A phenylalanine sits in the middle of a largely helical surface, with a tyrosine and a methionine nearby and charged and polar side chains around them. This is our site, on a DUF4406 domain-containing protein from Campylobacter, and our binder is a nanobody. Everything said here about structure and binding comes from a prediction model, with no laboratory test behind it.

Here is the target: MRIYIASPYEAMLKKGFSLDEVINEAKKGIKKAKNRFSGDDYIFFSPVIEFGKEHKDMPRDEVMNLCFKELSMCNIIYIPNLIQSKNSDGIKAEMEYAKNNSIKIISEI

And here is the starting nanobody: QVQLQESGGGLVQAGGSLRLSCAASGNISGINYMGWYRQAPGKEREFVAGIFGGITNYADSVKGRFTISRDNAKNTVYLQMNSLKPEDTAVYYCAAFKYREYRFYWGQGTQVTVSS

Predicted structure:
């Protein structure tokens, strides 16, 4: 099973958090996911870890398109309660996509 | 509002080809995703193929046989379906997504029937 770990990016940056702090928050999300989905049957994907530094200069719409492609290949979206998760426009959009694509939503927010 | 109009469905023999079209009209500004889904009788709707900007994605069951493409000038998405199998029989739905508005739009569907 592939699990997409939703994590705030732009919502944290707008509140004055550094990119390093955004990445550290995503790492907390991964740790929470691994505690919740234990065993060998899970593959975890964090868009912030995979795209956050290497694509920081890419137009936001293009980064989001890459994120939605990866989400489309996942069985579950996990939404841990992280800094600014409740205020993230990206997470709201990922949830709406998941609802319309039979991707199971497991949310702490 | 966005209106989606599918066309190109029909009856075809196994091994044959069909090309579906979906034209988007109305308030089409901000559509960042268009895709094809299908629903066979007694089954849940499933993803077939999608396009985010220029990035394509396919369900494993159709990879290598189906090709999605988009004509941005016409706001139209196409699904070229080759090497059709009876298992491809379904109602095919076009969808559009505006991620900034958190909103999905659906067409009414077009029937594809593949006879053995």
């Amino acid at each position: 099973m592939r699990i997409y770990i939703a994590s705030p990016y732009e919502a944290m940056l707008k509140k004055g958090f550094s990119l390093d702090e955004v990445i550290n928050e995503a790492k907390k999300g991964i740790k929470k996911a691994k505690n919740r989905f234990s065993g060998d049957d899970y593959i975890f994907f964090s868009p912030v870890i995979e795209f956050g530094k290497e694509h920081k200069d890419m137009p936001r719409d293009e980064v989001m398109n890459l994120c939605f492609k990866e989400l489309s290949m996942c069985n579950i979206i996990y939404i841990p309660n992280l800094i600014q998760s409740k205020n993230s426009d990206g997470i709201k959009a990922e949830m709406e996509y998941a609802k319309n694509n039979s991707i199971k939503i497991i949310s702490e927010i | 509002q966005v209106q989606l109009q599918e066309s190109g469905g029909g009856l075809v023999q196994a091994g044959g080809s069909l090309r579906l079209s979906c034209a988007a009209s109305g308030n089409i500004s901000g559509i960042n995703y268009m895709g094809w889904y299908r629903q066979a009788p007694g089954k849940e709707r499933e993803f077939v193929a999608g396009i985010f900007g220029g990035i394509t994605n396919y369900a494993d069951s159709v990879k290598g046989r189906f090709t999605i493409s988009r004509d941005n000038a016409k706001n139209t998405v196409y699904l070229q379906m080759n090497s059709l199998k009876p298992e491809d029989t379904a109602v095919y739905y076009c969808a559009a997504f505006k991620y900034r508005e958190y909103r999905f739009y659906w067409g009414q569907g077009t029937q594809v029937t593949v006879s053995s």

Residues are numbered sequentially along each chain, without an antibody numbering scheme. The phenylalanine is the target's F68, and the nanobody meets the site with all three CDR loops and some framework. Every mutation is in the nanobody, and we compare each design with the baseline, the best design so far.

## Design 1: Y33F

Y33F leaves predicted affinity about the same. In CDR1, Y33 rests against the target's Y97. Phenylalanine only grazes that ring, while the binder's F97 picks up contact with the target's A93. The hydroxyl seems dispensable, but removing it brings no advantage, so we keep Y33.

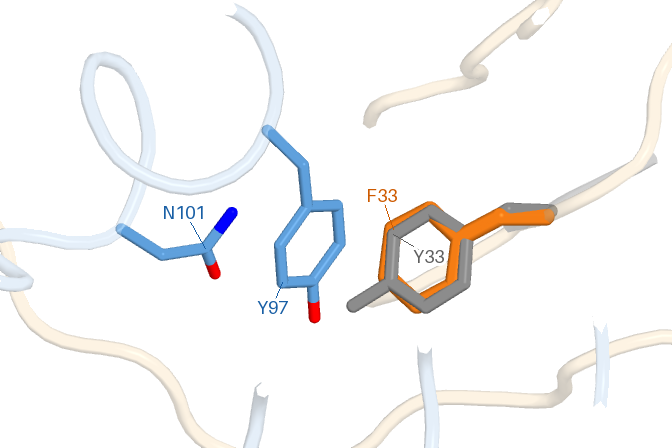
Y33F beside the target's Y97 and N101, with the old side chain gray, the new one orange and target residues blue. In every panel, a dashed line is a polar contact in that particular model; the text counts only contacts that most of the models share.

## Design 2: N32E/R100A

With N32E/R100A, predicted affinity falls sharply, and the model cannot place the nanobody reliably. N32, in CDR1, had hydrogen-bonded to the target's N65, and R100, in CDR3, had formed a salt bridge with the target's D61. Removing that positive charge while adding a negative one may suit this acidic spot poorly, though we cannot separate the two effects.

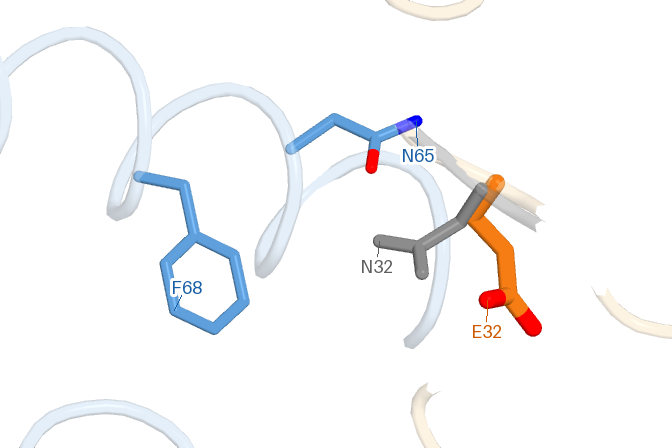
N32E near the target's N65 and F68, with the variant laid onto the earlier design's pose.

## Design 3: N32T

N32T is expected to enhance affinity. The hydrogen bond to the target's N65 gives way to a glancing contact, and I55, in CDR2, also loses touch with N65. Those losses do not explain a gain, although a compact, branched threonine might suit the loop's shape. This becomes the baseline.

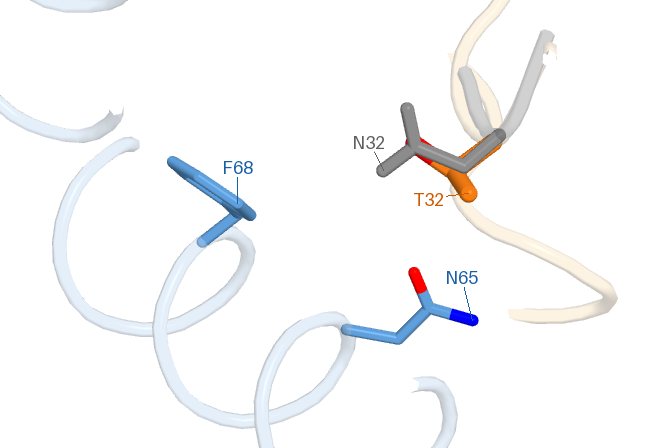
N32T with the target's N65 and F68.

## Design 4: I28T

I28T makes no appreciable difference to predicted affinity. Neither isoleucine nor threonine at this CDR1 position stays in contact with the target. The binder's I55 regains its contact with the target's N65, without evident benefit, and the baseline stands.

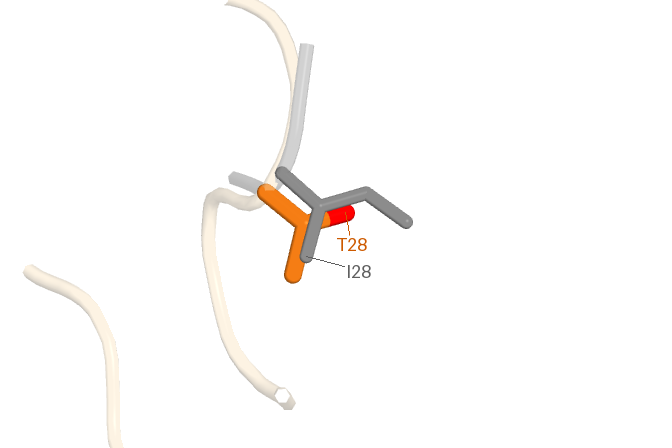
I28T, with no target residue close enough to be drawn.

## Design 5: T32S/Y33W

T32S/Y33W is predicted to destabilize the complex severely, leaving no trustworthy binding geometry. T32 had only brushed the target's N65, while Y33 lay against the target's Y97. Tryptophan may be too large for that space, or serine may loosen CDR1. The pair cannot tell us which, and we keep neither.

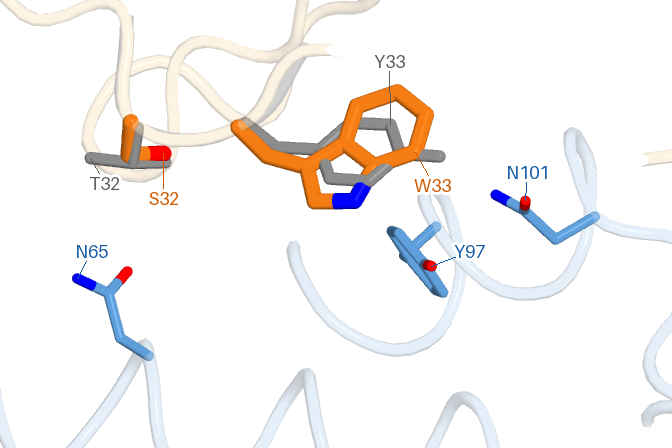
T32S/Y33W laid onto the earlier design's pose, near the target's N65, Y97 and N101.

## Design 6: Y99G/R103E

Y99G/R103E brings a large predicted loss, and the docking becomes uncertain. Both positions are in CDR3. Y99 had hydrogen-bonded to the target's D61 and nestled against D61, M64, F68 and A93, a space glycine cannot fill. R103 had only skimmed the target's E96, which a glutamate might repel. The missing ring is a plausible cause, but it is not isolated here.

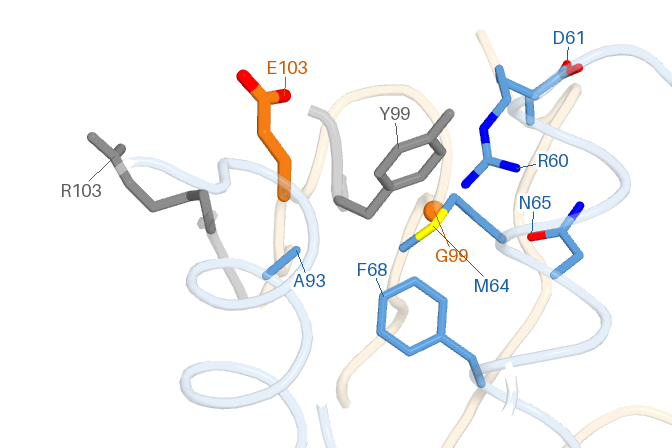
Y99G/R103E with the target's R60, D61, M64, N65, F68 and A93.

## Design 7: T32H

For T32H, predicted affinity is lower. Where threonine hardly reached the target's N65, histidine hydrogen-bonds to it and presses against M64, N65 and F68. Elsewhere, though, hydrogen bonds disappear between the binder's Y99 and the target's D61, and between framework W106 and the target's N100. The larger side chain seems to make its own contacts at the expense of the wider fit. T32 stays.

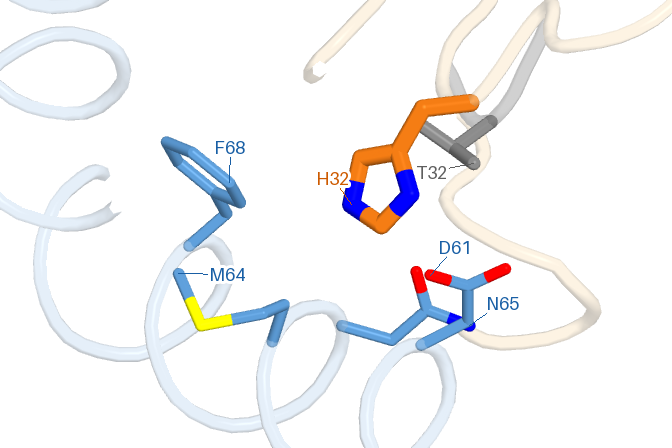
T32H among the target's D61, M64, N65 and F68.

## Design 8: F52Y/Y102D

Predicted affinity drops steeply with F52Y/Y102D, and no convincing complex emerges. F52, in CDR2, had covered the target's N65, F68, K69 and Y97, where an added hydroxyl may not fit. Y102, in CDR3, had hydrogen-bonded to the target's D89 and lain along D89, K92 and A93. Aspartate removes that ring and puts like charges together. Either mutation could be responsible.

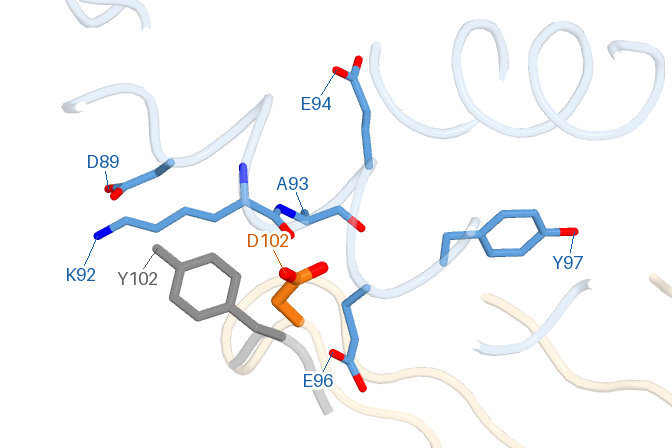
Y102D laid onto the earlier design's pose, with the target's D89, K92, A93, E94, E96 and Y97.

## Design 9: F97H

F97H is expected to reduce affinity greatly, and the model is no longer sure where the nanobody sits. The binder's F97, in CDR3, had fitted among the target's F68, A93, E96 and Y97. Histidine is also a flat ring, but smaller and more polar. This single mutation suggests that the patch needs a sizeable nonpolar face.

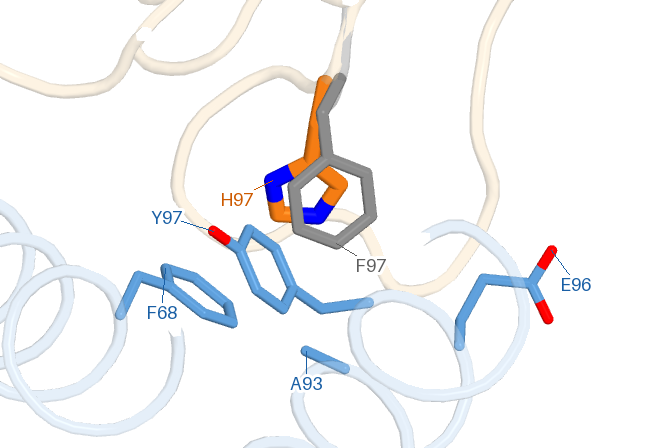
F97H against the target's F68, A93, E96 and Y97.

## Design 10: G53N/F97P

G53N/F97P gives a large predicted loss, with the binding mode unresolved. G53, in CDR2, had been just within reach of the target's N65, and asparagine might crowd it. Proline takes away the ring that met the target's F68 and Y97, and constrains the backbone. That fits the sensitivity we saw with F97H, but leaves the effect of G53N unknown.

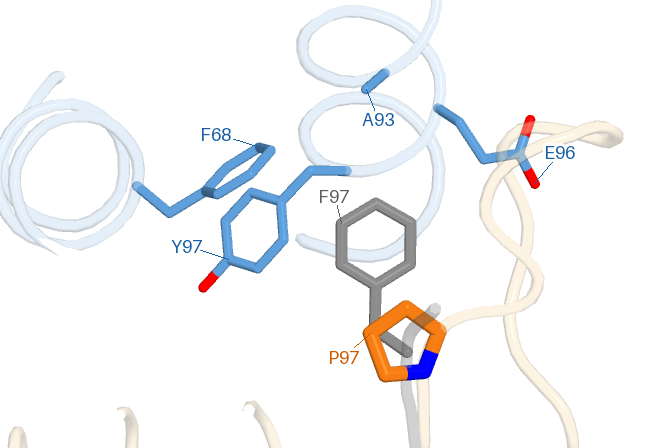
F97P laid onto the earlier design's pose, beside the target's F68, A93, E96 and Y97.

## Design 11: F97R/F104S

Under F97R/F104S, predicted affinity is far lower, and the nanobody has no dependable placement. Both CDR3 phenylalanines had leaned on the target's Y97, with F104 also reaching the target's N100. Arginine could in principle pair with the target's E96, but it brings charge into an aromatic cluster, while serine leaves a gap. Together they probably strip away too much nonpolar contact.

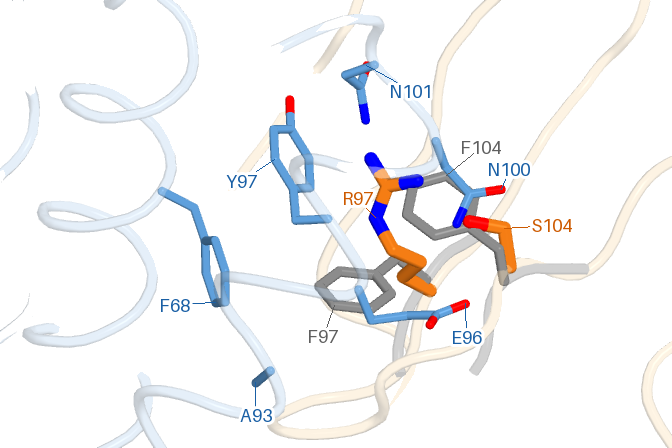
F97R/F104S laid onto the earlier design's pose, with the target's F68, A93, E96, Y97, N100 and N101.

## Design 12: R103Q

With R103Q, predicted affinity rises. Glutamine, like arginine before it, makes only marginal contact with the target's E96. The binder's I55 returns to the target's N65, but that also happened with I28T to no benefit, so the contacts offer no clear explanation. We carry Q103 forward alongside T32.

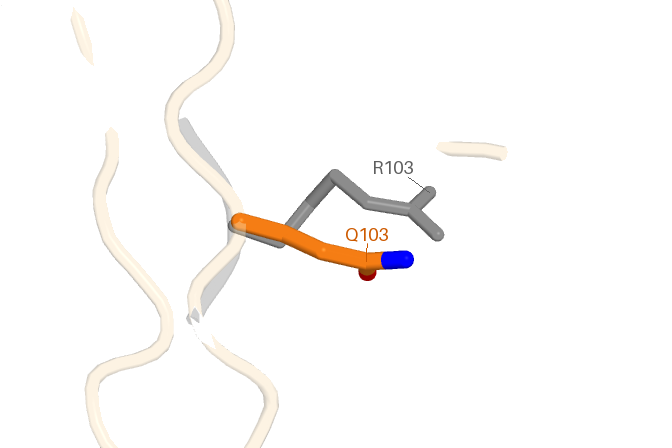
R103Q, with no target residue near enough to be shown.

## Design 13: Y99P

Y99P is predicted to destabilize the complex badly, and the modelled arrangement becomes unreliable. Proline can neither reproduce tyrosine's hydrogen bond to the target's D61 nor spread across M64, F68 and A93, and it may distort CDR3. This time the loss traces to position 99 alone, and we keep the tyrosine.

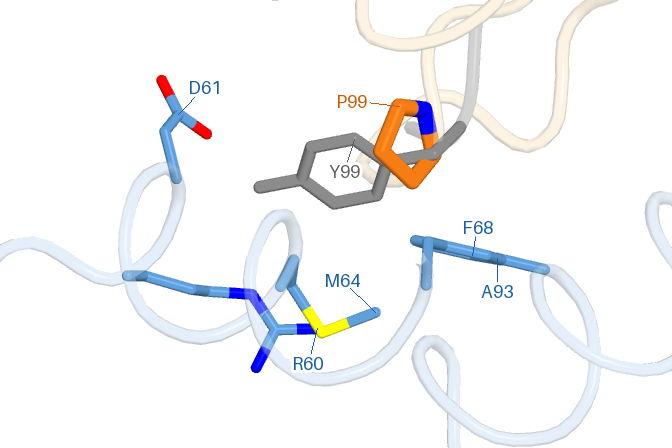
Y99P with the target's R60, D61, M64, F68 and A93.

## Design 14: I28T/Y102F

I28T/Y102F yields a predicted gain. Position 28 still has no lasting contact with the target. In the baseline, Y102 hydrogen-bonds to the target's D89 and touches K92, A93 and E96. Phenylalanine gives up the bond and the E96 contact, and lies against D89, K92 and A93.

Since I28T alone was neutral on an earlier baseline, Y102F is the likelier contributor. Perhaps a plain ring settles better against alanine and the hydrocarbon stem of lysine. Both mutations join the baseline.

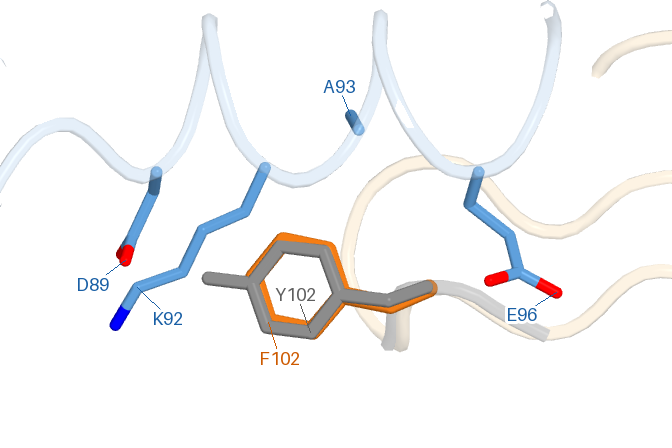
Y102F beside the target's D89, K92, A93 and E96.

## Design 15: F102W

Predicted affinity falls a long way with F102W, and the model finds no settled way to dock the nanobody. Phenylalanine had sat against the target's D89, K92 and A93. Both it and tyrosine are accommodated there, so tryptophan's fused rings are probably too bulky or the wrong shape. We keep F102.

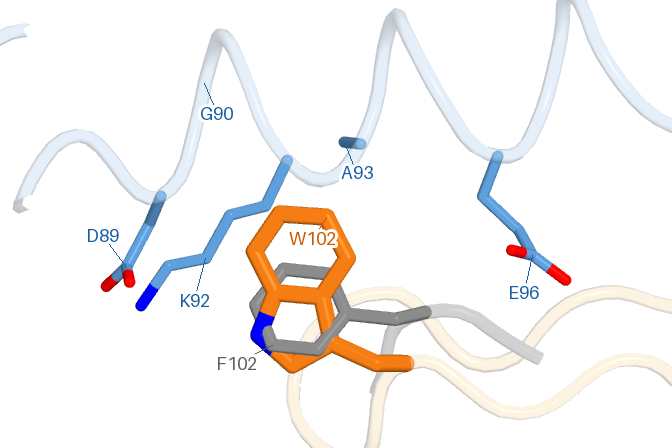
F102W near the target's D89, G90, K92, A93 and E96.

## Design 16: Y99F/F102R

Y99F/F102R is expected to reduce affinity drastically, leaving the structure of the complex in doubt. Position 99 keeps its ring but loses the hydroxyl that can bond to the target's D61. Position 102 trades its ring for a positive charge, which could attract the target's D89 but repel K92. We cannot divide the loss between them.

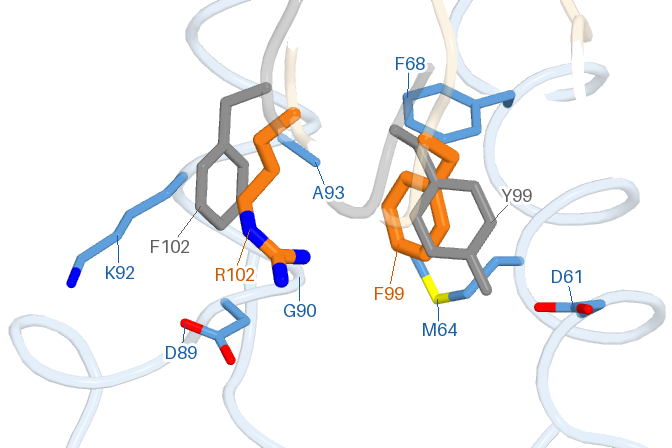
Y99F/F102R with the target's D61, M64, F68, D89, G90, K92 and A93.

## Design 17: Y99L

Y99L produces a large predicted loss. Leucine still reaches the target's F68 and A93, but loses tyrosine's contact with M64 and its hydrogen bond and packing with D61. The effect spreads: the binder's F52 leaves the target's K69, the binder's N57 loses its hydrogen bond to the target's S72, and the binder's F97 parts from the target's Y97. Hydrophobicity alone seems insufficient, and tyrosine's reach may help seat the whole nanobody.

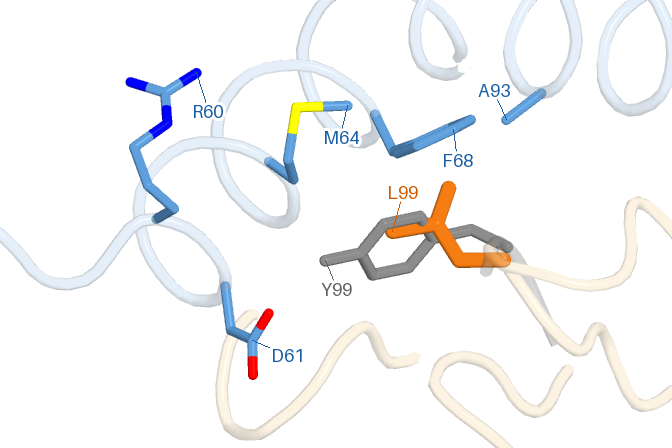
Y99L among the target's R60, D61, M64, F68 and A93.

## What the target asks for

The best design overall is design 14, which carries I28T/N32T/Y102F/R103Q. Its predicted affinity is far higher than that of the starting nanobody, and its interface is modelled with confidence.

Here is its sequence: QVQLQESGGGLVQAGGSLRLSCAASGNTSGITYMGWYRQAPGKEREFVAGIFGGITNYADSVKGRFTISRDNAKNTVYLQMNSLKPEDTAVYYCAAFKYREFQFYWGQGTQVTVSS

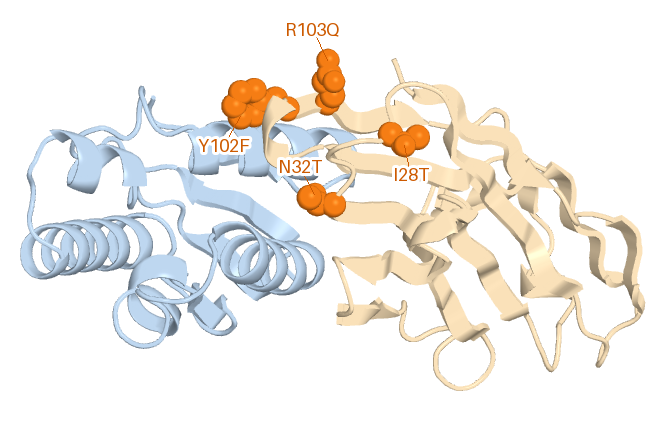
The whole final complex, with the target pale blue, the binder pale orange and the side chains that differ from the start as orange spheres.

The predictions favor an aromatic core around the target's F68, A93 and Y97. The clearest preferences on the binder are phenylalanine at 97, tyrosine at 99 reaching to the target's D61, and a single ring at 102, probably best as phenylalanine. F52 and F104 extend that core, though they were only changed in pairs, and position 33 accepts tyrosine or phenylalanine.

Around the core, the modelled complex keeps the salt bridge from the binder's R100 to the target's D61, and I55 against the target's N65, L66 and K69. The binder's Y37, N57 and W106 hydrogen-bond to the target's N101, S72 and N100, respectively, although none was varied. At the edges, the predictions favor compact threonine at 32 and neutral glutamine at 103.

They argue against histidine at 32 or 97, proline or leucine at 99, and tryptophan at 102, and every design that trades a core ring for a charged side chain fares poorly. Above all, they favor preserving the fit of those rings over adding hydrogen bonds or bulk around them.